The starting design is an antibody Fv that sits against a largely helical face of the ribosome hibernation promoting factor from Coxiella, with heavy CDR3 at the center of the interface.

Target: MHIQMTGQGVDISPALRELTEKKLHRIQPCRDEISNIHIIFHINKLKKIVDANVKLPGSTINAQAESDDMYKTVDLLMHKLETQLSKYKAKKGDHR

Starting Fv: VH: QITLKESGPTLVKPTQTLTLTCTVSGFSVADFDVHWIRQPPGKALEWLGVIEYNGDKSYNAAFMSRLTITKDNSKNQVVLTMNNMDPVDTATYYCARALPGESYLDYWGQGTLVTVSS VL: DIQMTQSPSSLSASVGDRVTITCKASQDISDKLAWYQQKPGKAPKLLIYDADYRETGVPDRFSGSGYGTDFTFTISSLQPEDIATYFCQQGYSNTFTFGQGTKLEIK

Predicted complex (target, then binder):
């Protein structure tokens, strides 16, 4: 699993990078099938926004979360990713 | 290399104010949370409080009336102030690091023993 | 405050033994439990976080499990350098609390 992180108009602090990496390595659904994850951090006024693009065999998953705190937003994003990966796993099982 | 080091007086008289400084290296206190914990001789660890990367603070209610935690991002230092010291406050005092919002302490200082006696 | 009750308070085992230490929380703390090792005169060292994740550089013989109120810390094959006090810590509430510790000795 290869992880890329981009800040759009924001700097990615060492703590934000370390936390995001720890949480991404903990994602369980379809973990061995993920080839690449791209995380994009940005701010719109007071909203701290994190986007994820996840590359899977034959598919790409996109997720976004926002809140008033970037570290809280990372947590929210991880929950959304786990939900979407669980849906991908269910669809893959249907086509077996 | 990540380090934290506690410094300050090792002997304090009852009623006096204790001031301890945590000096860190290998990370910035502007980016990470710093906690204070103490361990009375032969007893369990007691959490005292935290100053978060953004300057927000939280204190253990049992000590809240006499604790203050401050920091100086430019010096990479966190300061613990505890008023009205008593012999029961004799302990080894630690500072420790956490990732923002996380519930565990990944790096600890070596600790400093503070003795409170007449 | 959330009380953490640790068992046993002390333990003696032989090199190669499987060692198990338990921690019980007075209320549901989800997976917000950490395990630390503290050698005499030294600072605590983080071994396990969020109940079952091993911190970087921690040997594979150390593991944790549990969710809610009941948590277990295991050393799969005790080594001589594992002589220490081990304690758990909850980080679910605004006030972190610690177990009283388990002193581990080698027979």
């Amino acid at each position: 699993m290869h992880i890329q992180m981009t800040g759009q108009g924001v700097d990615i602090s060492p703590a934000l990078r370390e936390l995001t990496e720890k949480k991404l390595h903990r994602i369980q659904p379809c973990r061995d099938e993920i080839s690449n994850i791209h995380i994009i951090f940005h701010i719109n006024k007071l909203k701290k926004i994190v986007d994820a693009n996840v590359k899977l065999p034959g598919s790409t998953i996109n997720a976004q979360a926002e809140s008033d705190d970037m570290y809280k937003t990372v947590d929210l994003l991880m929950h959304k990713l786990e939900t979407q990966l669980s849906k991908y796993k269910a669809k893959k099982g249907d086509h077996r | 290399q990540i380090t934290l080091k506690e410094s300050g007086p090792t002997l304090v008289k009852p009623t006096q104010t204790l001031t301890l400084t945590c000096t860190v290296s290998g990370f910035s206190v502007a980016d990470f949370d710093v906690h204070w914990i103490r361990q009375p001789p032969g007893k369990a660890l007691e959490w005292l409080g935290v100053i978060e990367y953004n300057g927000d603070k939280s204190y253990n209610a049992a000590f809240m009336s006499r604790l203050t935690i401050t920091k100086d991002n430019s010096k990479n230092q966190v300061v613990l102030t505890m008023n009205n010291m008593d012999p029961v406050d004799t302990a080894t005092y630690y500072c420790a690091r956490a990732l923002p919002g996380e519930s565990y302490l990944d790096y600890w200082g070596q600790g400093t023993l503070v003795t409170v006696s007449s | 405050d959330i009380q953490m009750t640790q068992s046993p308070s002390s333990l003696s085992a032989s090199v190669g033994d499987r060692v198990t230490i338990t921690c019980k929380a007075s209320q549901d703390i989800s997976d917000k439990l950490a395990w630390y090792q503290q050698k005499p005169g030294k600072a605590p060292k983080l071994l396990i976080y969020d109940a079952d994740y091993r911190e970087t550089g921690v040997p594979d013989r150390f593991s944790g499990s549990g969710y809610g109120t009941d948590f277990t810390f295991t050393i799969s094959s005790l080594q001589p350098e594992d002589i220490a006090t081990y304690f758990c810590q909850q980080g679910y509430s605004n006030t972190f609390t610690f177990g009283q510790g388990t002193k581990l000795e080698i027979k």

None of these antibodies has been made or assayed; structures and binding effects alike are computed. Numbering is sequential along each chain. Antibody residues are labelled heavy or light, and all others belong to the target.

Heavy Leu99 lies against Ala15, Glu18, Leu19 and Lys22, and heavy Pro100 against Ala15 and Tyr71. Heavy Phe32 covers Pro14 and Ala15, while heavy Tyr53 reaches Asp69 and Tyr71. Salt bridges join heavy Arg97 to Glu18, heavy Glu102 to Lys23, light Asp50 to Arg26 and light Glu55 to Lys22. Light Tyr49 and light Tyr53 rest on Lys22 and Arg26, respectively. Each variant is built on, and compared with, the incumbent, the best design so far.

The first variant, heavy Leu99His/light Tyr53Gly, changes the central leucine and the tyrosine on Arg26. It is predicted to reduce affinity. The histidine hydrogen-bonds to Glu18 but leaves Lys22, and the glycine hardly reaches Arg26. Lost packing at either site could be responsible.

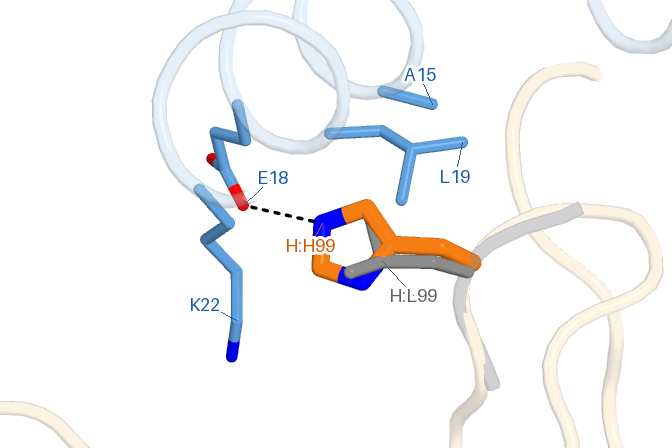
Heavy Leu99His beside Ala15, Glu18, Leu19 and Lys22, with the old side chain gray, the new one orange and target residues blue. Dashes in these pictures mark polar contacts in a single prediction; a bond that most other predictions lack is treated as absent in the text.

Heavy Leu99Phe changes the same leucine alone. The mutation is predicted to benefit binding, and the variant becomes the incumbent. The ring packs against Ala15, Glu18 and Leu19, though not Lys22. Its broader nonpolar face may cover this patch of helix better.

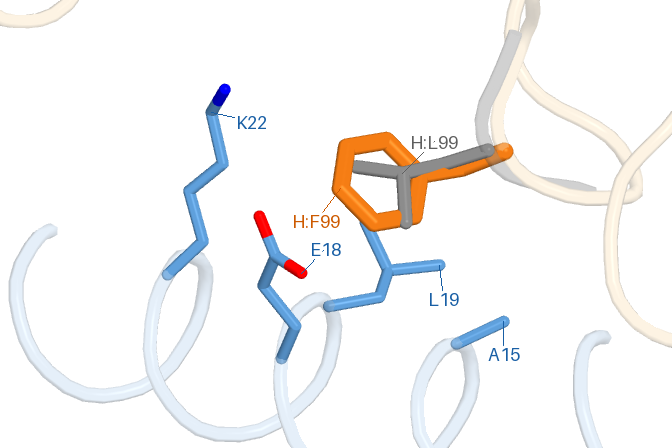
Heavy Leu99Phe with Ala15, Glu18, Leu19 and Lys22.

Heavy Phe32Leu/light Tyr49Gln replaces the rings on Ala15 and Lys22. The prediction classes it as strongly affinity-reducing. The leucine still meets Ala15 and the glutamine hydrogen-bonds to Lys22, which suggests that these contacts do not make up for aromatic packing at one or both sites.

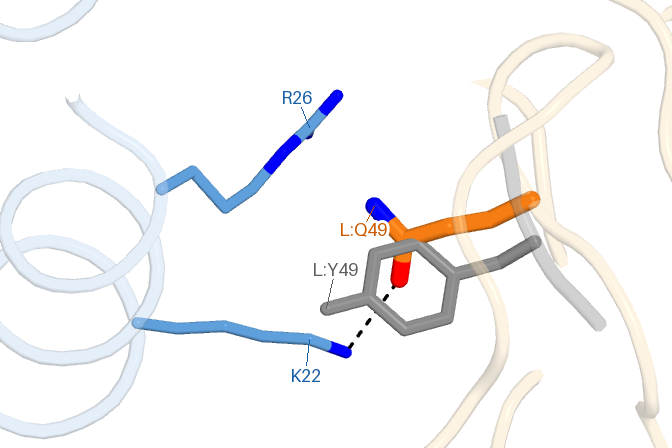
Light Tyr49Gln with Lys22 and Arg26.

Heavy Tyr53Phe/heavy Phe99Val/light Tyr49Phe alters the tyrosine that hydrogen-bonds to Asp69, the central ring and the tyrosine on Lys22. The computed result is a large impairment. No reliable binding mode emerges, so the missing hydroxyls and the smaller central residue all remain suspects.

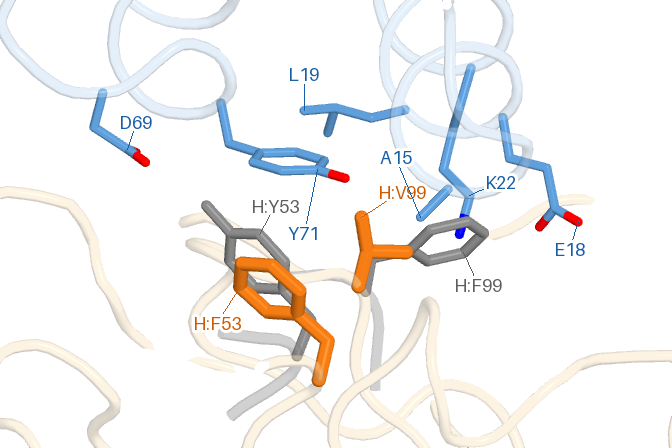
Heavy Phe99Val and heavy Tyr53Phe with Ala15, Glu18, Leu19, Lys22, Asp69 and Tyr71.

Heavy Asn54Asp puts a charge on a CDR2 residue with no lasting target contact. It is modelled as unfavorable. The aspartate makes no lasting contact either, so the contacts do not explain the loss.

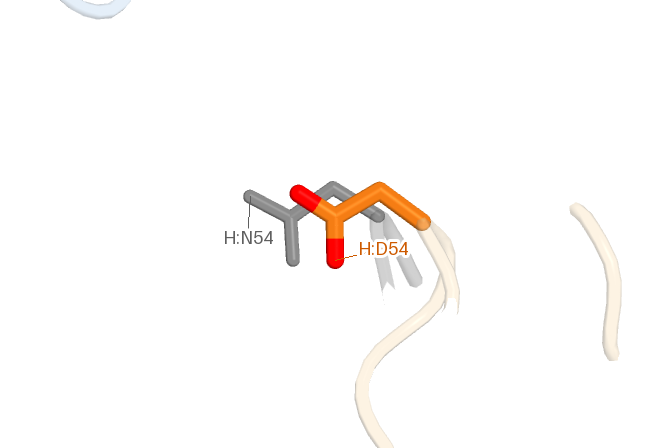
Heavy Asn54Asp, with no target residue near enough to draw.

Heavy Arg97Tyr/light Asp50Tyr/light Tyr53Glu changes an arginine that now only grazes Glu18, along with the salt bridge and packing at Arg26. Predicted binding suffers badly, and the Fv cannot be placed with confidence. Disrupting the surroundings of Arg26 is a plausible cause, though it is not isolated here.

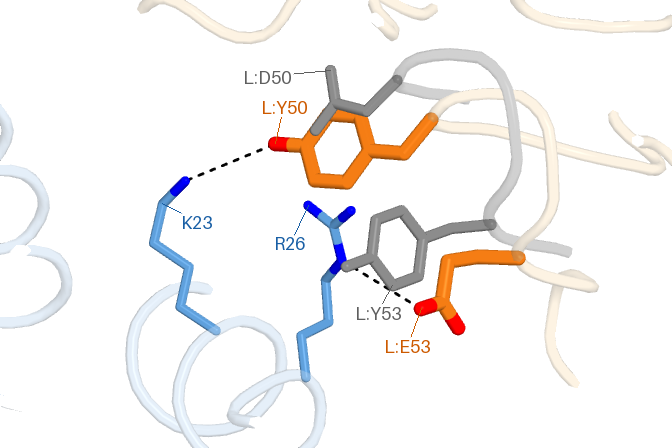
Light Asp50Tyr and light Tyr53Glu with Lys23 and Arg26.

Heavy Ala30Lys/Gly101Ser/Glu102Gln changes two residues without steady contacts, plus the glutamate that touches Leu19 and pairs with Lys23 but lies close to Asp75. It is predicted to enhance affinity, and all three mutations carry forward. The lysine stays free, while the serine hydrogen-bonds to Asp69 and leans on Kys72's side of the site, packing against that lysine. The glutamine keeps Leu19 and hydrogen-bonds to Lys23 and Asp75, and heavy Tyr53 lets go of Asp69 and Tyr71. A neutral amide probably suits a spot between opposite charges, but no single mutation can take the credit.

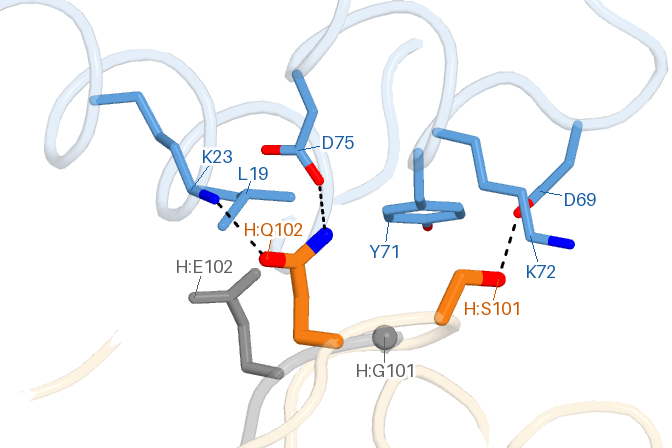
Heavy Glu102Gln and heavy Gly101Ser with Leu19, Lys23, Asp69, Tyr71, Lys72 and Asp75.

Heavy Ser101Tyr replaces the serine that contacts Asp69 and Lys72. It is computed to be highly detrimental. The ring lies against Asp69, Tyr71 and Lys72 without the serine's hydrogen bond. Heavy Tyr53 regains its contacts, but heavy Asp31 leaves Pro14 and light Asp50 loses a salt bridge to Lys23, suggesting that the bulk shifts the whole Fv.

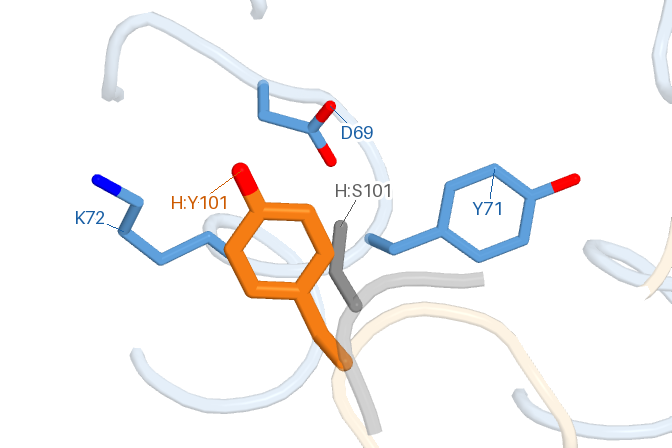
Heavy Ser101Tyr with Asp69, Tyr71 and Lys72.

Heavy Pro100Asp replaces the proline between Ala15 and Tyr71. It falls in the strongly affinity-reducing class of predictions, with no dependable pose. The proline probably both shapes the loop and fills a nonpolar site where a carboxylate is costly to bury.

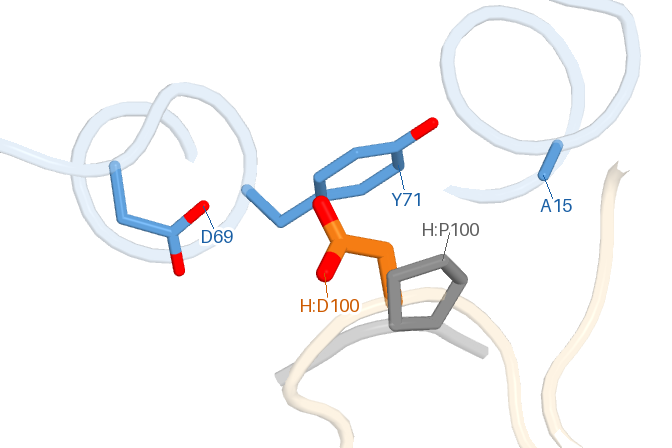
Heavy Pro100Asp laid onto the earlier design's pose, with Ala15, Asp69 and Tyr71.

Heavy Ser101Trp returns to the serine at Asp69 and Lys72. A large impairment is expected. The tryptophan keeps a hydrogen bond to Asp69 and packs against Asp69, Tyr71 and Lys72, yet heavy Asp31 leaves Pro14, and heavy Phe99 and heavy Tyr104 lose the packing on Lys22 that they have in the incumbent. Since the hydrogen bond survives, size looks like the problem.

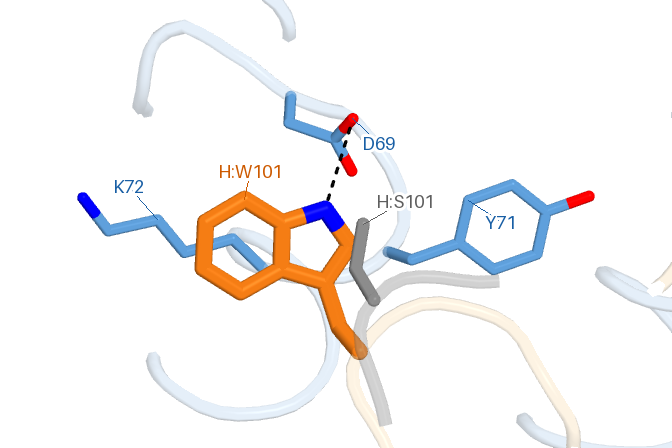
Heavy Ser101Trp with Asp69, Tyr71 and Lys72.

Heavy Asn54Asp/Phe99Leu/Ser101Arg changes the noncontacting asparagine, the central ring and the same serine. The prediction is very unfavorable. The arginine forms a salt bridge with Asp69, but the leucine misses Ala15 and Lys22, and heavy Gln102 loses Asp75. Earlier variants cast doubt on all three changes, so the cost may be shared.

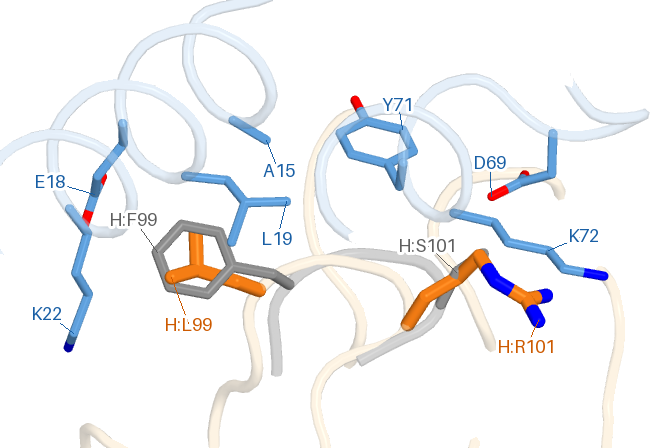
Heavy Phe99Leu and heavy Ser101Arg with Ala15, Glu18, Leu19, Lys22, Asp69, Tyr71 and Lys72.

Heavy Glu52Lys/Ser58Asn alters two CDR2 residues that have no persistent target contact. Predicted binding improves, and this becomes the incumbent. Neither new residue engages the target, so the contacts leave the gain unexplained, although longer-range electrostatics could contribute.

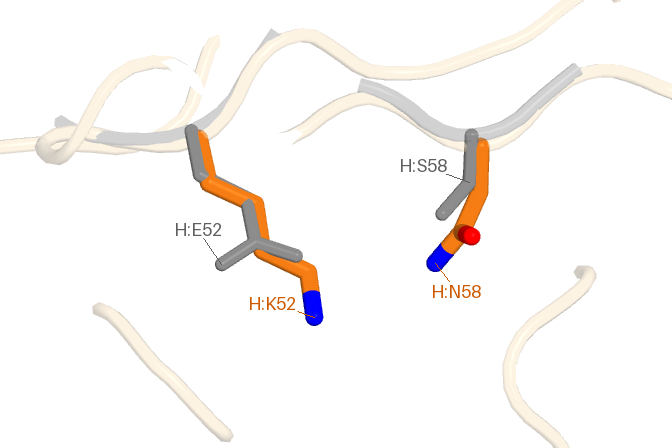
Heavy Glu52Lys/Ser58Asn, with no target residue near enough to draw.

Heavy Phe32His/Pro100Lys changes the ring on Ala15 and the proline on Ala15 and Tyr71. It is predicted to reduce affinity sharply, and no convincing complex forms. This fits a preference for nonpolar residues around Ala15, though either mutation could be responsible.

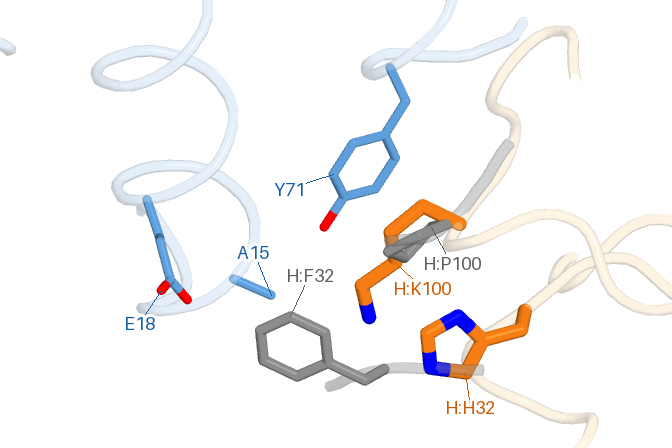
Heavy Phe32His/Pro100Lys with Ala15, Glu18 and Tyr71.

Heavy Ser101Tyr/light Tyr53His changes the serine at Asp69 and Lys72 and the tyrosine on Arg26. For modelled binding, the pair is very detrimental. The histidine still rests on Arg26, while the new tyrosine spreads over Asp69, Tyr71 and Lys72, and heavy-chain packing on Pro14 and Lys22 is lost. Heavy Ser101Tyr alone is already costly, so this says little about the histidine.

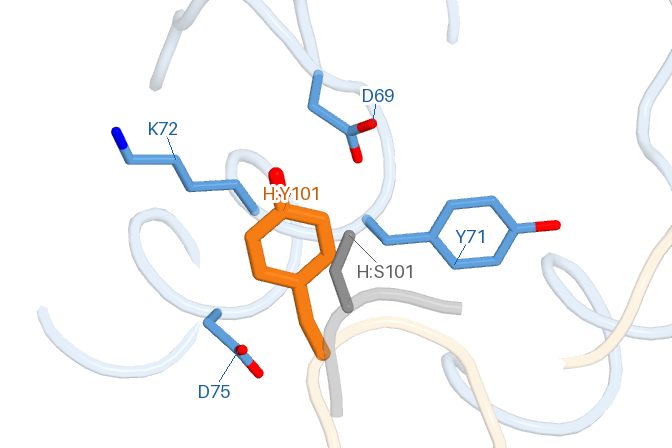
Heavy Ser101Tyr with Asp69, Tyr71, Lys72 and Asp75.

Heavy Arg97Glu/light Asp31Leu reverses the charge paired with Glu18 in the incumbent and replaces an aspartate that brushes His79. It is predicted to be affinity-reducing. Neither new residue holds a contact, and heavy Phe99 leaves Lys22, although heavy Asp106 gains a salt bridge there. Losing the pairing with Glu18 is the likelier cause.

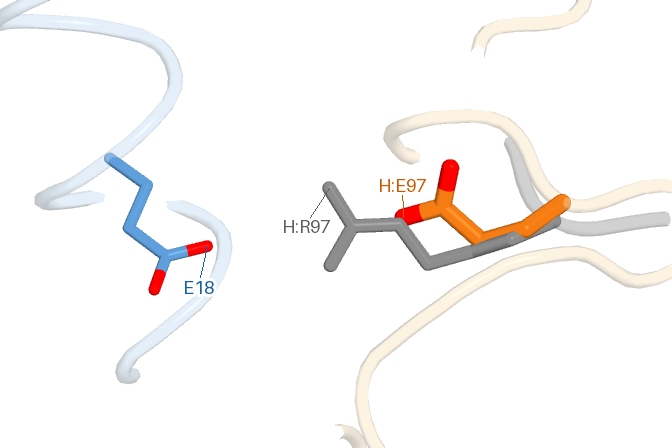
Heavy Arg97Glu with Glu18.

Light Asp31Asn changes only that aspartate near His79. The prediction is a probable wash, and the incumbent stays. The asparagine has no steady contact, suggesting that this edge of the interface contributes little.

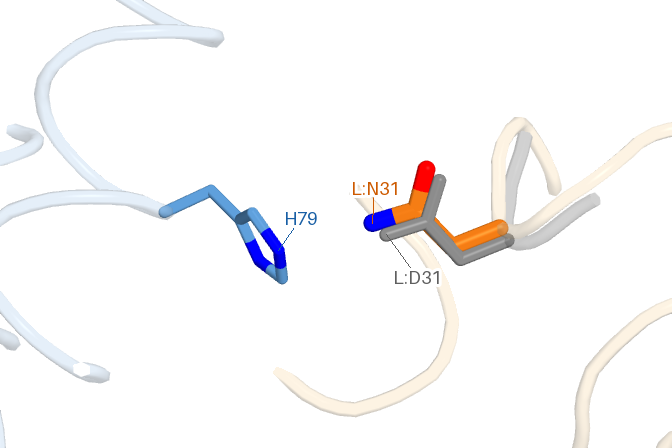
Light Asp31Asn with His79.

Heavy Gln102Lys replaces the amide that touches Leu19 and links Lys23 and Asp75. It is computed to be strongly unfavorable. The lysine keeps Leu19, pairs with Asp75, packs against Tyr71 and hydrogen-bonds to its backbone. However, the bond to Lys23 is gone, heavy Ser101 leaves Lys72 and heavy Tyr104 leaves Lys22. Either charge at this position seems to satisfy one neighbor at the expense of the other.

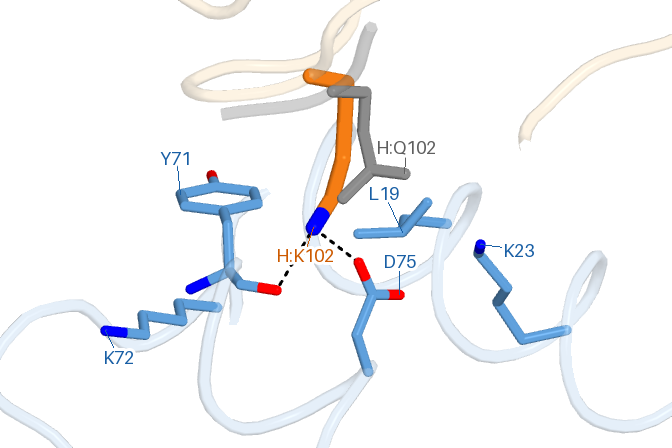
Heavy Gln102Lys with Leu19, Lys23, Tyr71, Lys72 and Asp75.

The best design overall carries heavy Ala30Lys/Glu52Lys/Ser58Asn/Leu99Phe/Gly101Ser/Glu102Gln and an unchanged light chain. It is predicted to bind far better than the start, with a confidently modelled interface.

Final Fv: VH: QITLKESGPTLVKPTQTLTLTCTVSGFSVKDFDVHWIRQPPGKALEWLGVIKYNGDKNYNAAFMSRLTITKDNSKNQVVLTMNNMDPVDTATYYCARAFPSQSYLDYWGQGTLVTVSS VL: DIQMTQSPSSLSASVGDRVTITCKASQDISDKLAWYQQKPGKAPKLLIYDADYRETGVPDRFSGSGYGTDFTFTISSLQPEDIATYFCQQGYSNTFTFGQGTKLEIK

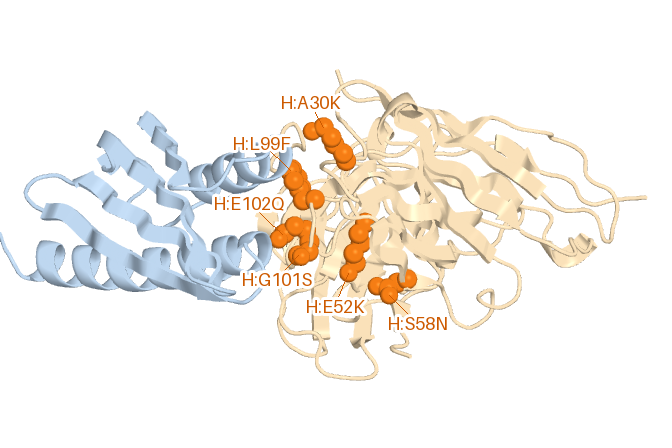
The final complex, with the target pale blue, the Fv pale orange and side chains that differ from the start as orange spheres.

For this target, the predictions favor a nonpolar center: phenylalanine at heavy 99 over Glu18, Leu19 and Lys22, proline at heavy 100 between Ala15 and Tyr71, and probably phenylalanine at heavy 32. Beside it they favor a small hydrogen-bonding residue at heavy 101 for Asp69 and a neutral amide at heavy 102 between Lys23 and Asp75. Lysine at heavy 52 and asparagine at heavy 58 help as a pair, for unclear reasons.

At the rim, the best design keeps complementary charges, with heavy Arg97 at Glu18, light Asp50 at Lys23 and Arg26, and light Glu55 at Lys22. Light Tyr49 and light Tyr53 lie along the basic side chains, although none of these rim residues is probed alone. The predictions argue against bulk at heavy 101, charge at heavy 100 or 102, and aspartate at heavy 54, and they warn that extra local contacts can come at the cost of packing elsewhere.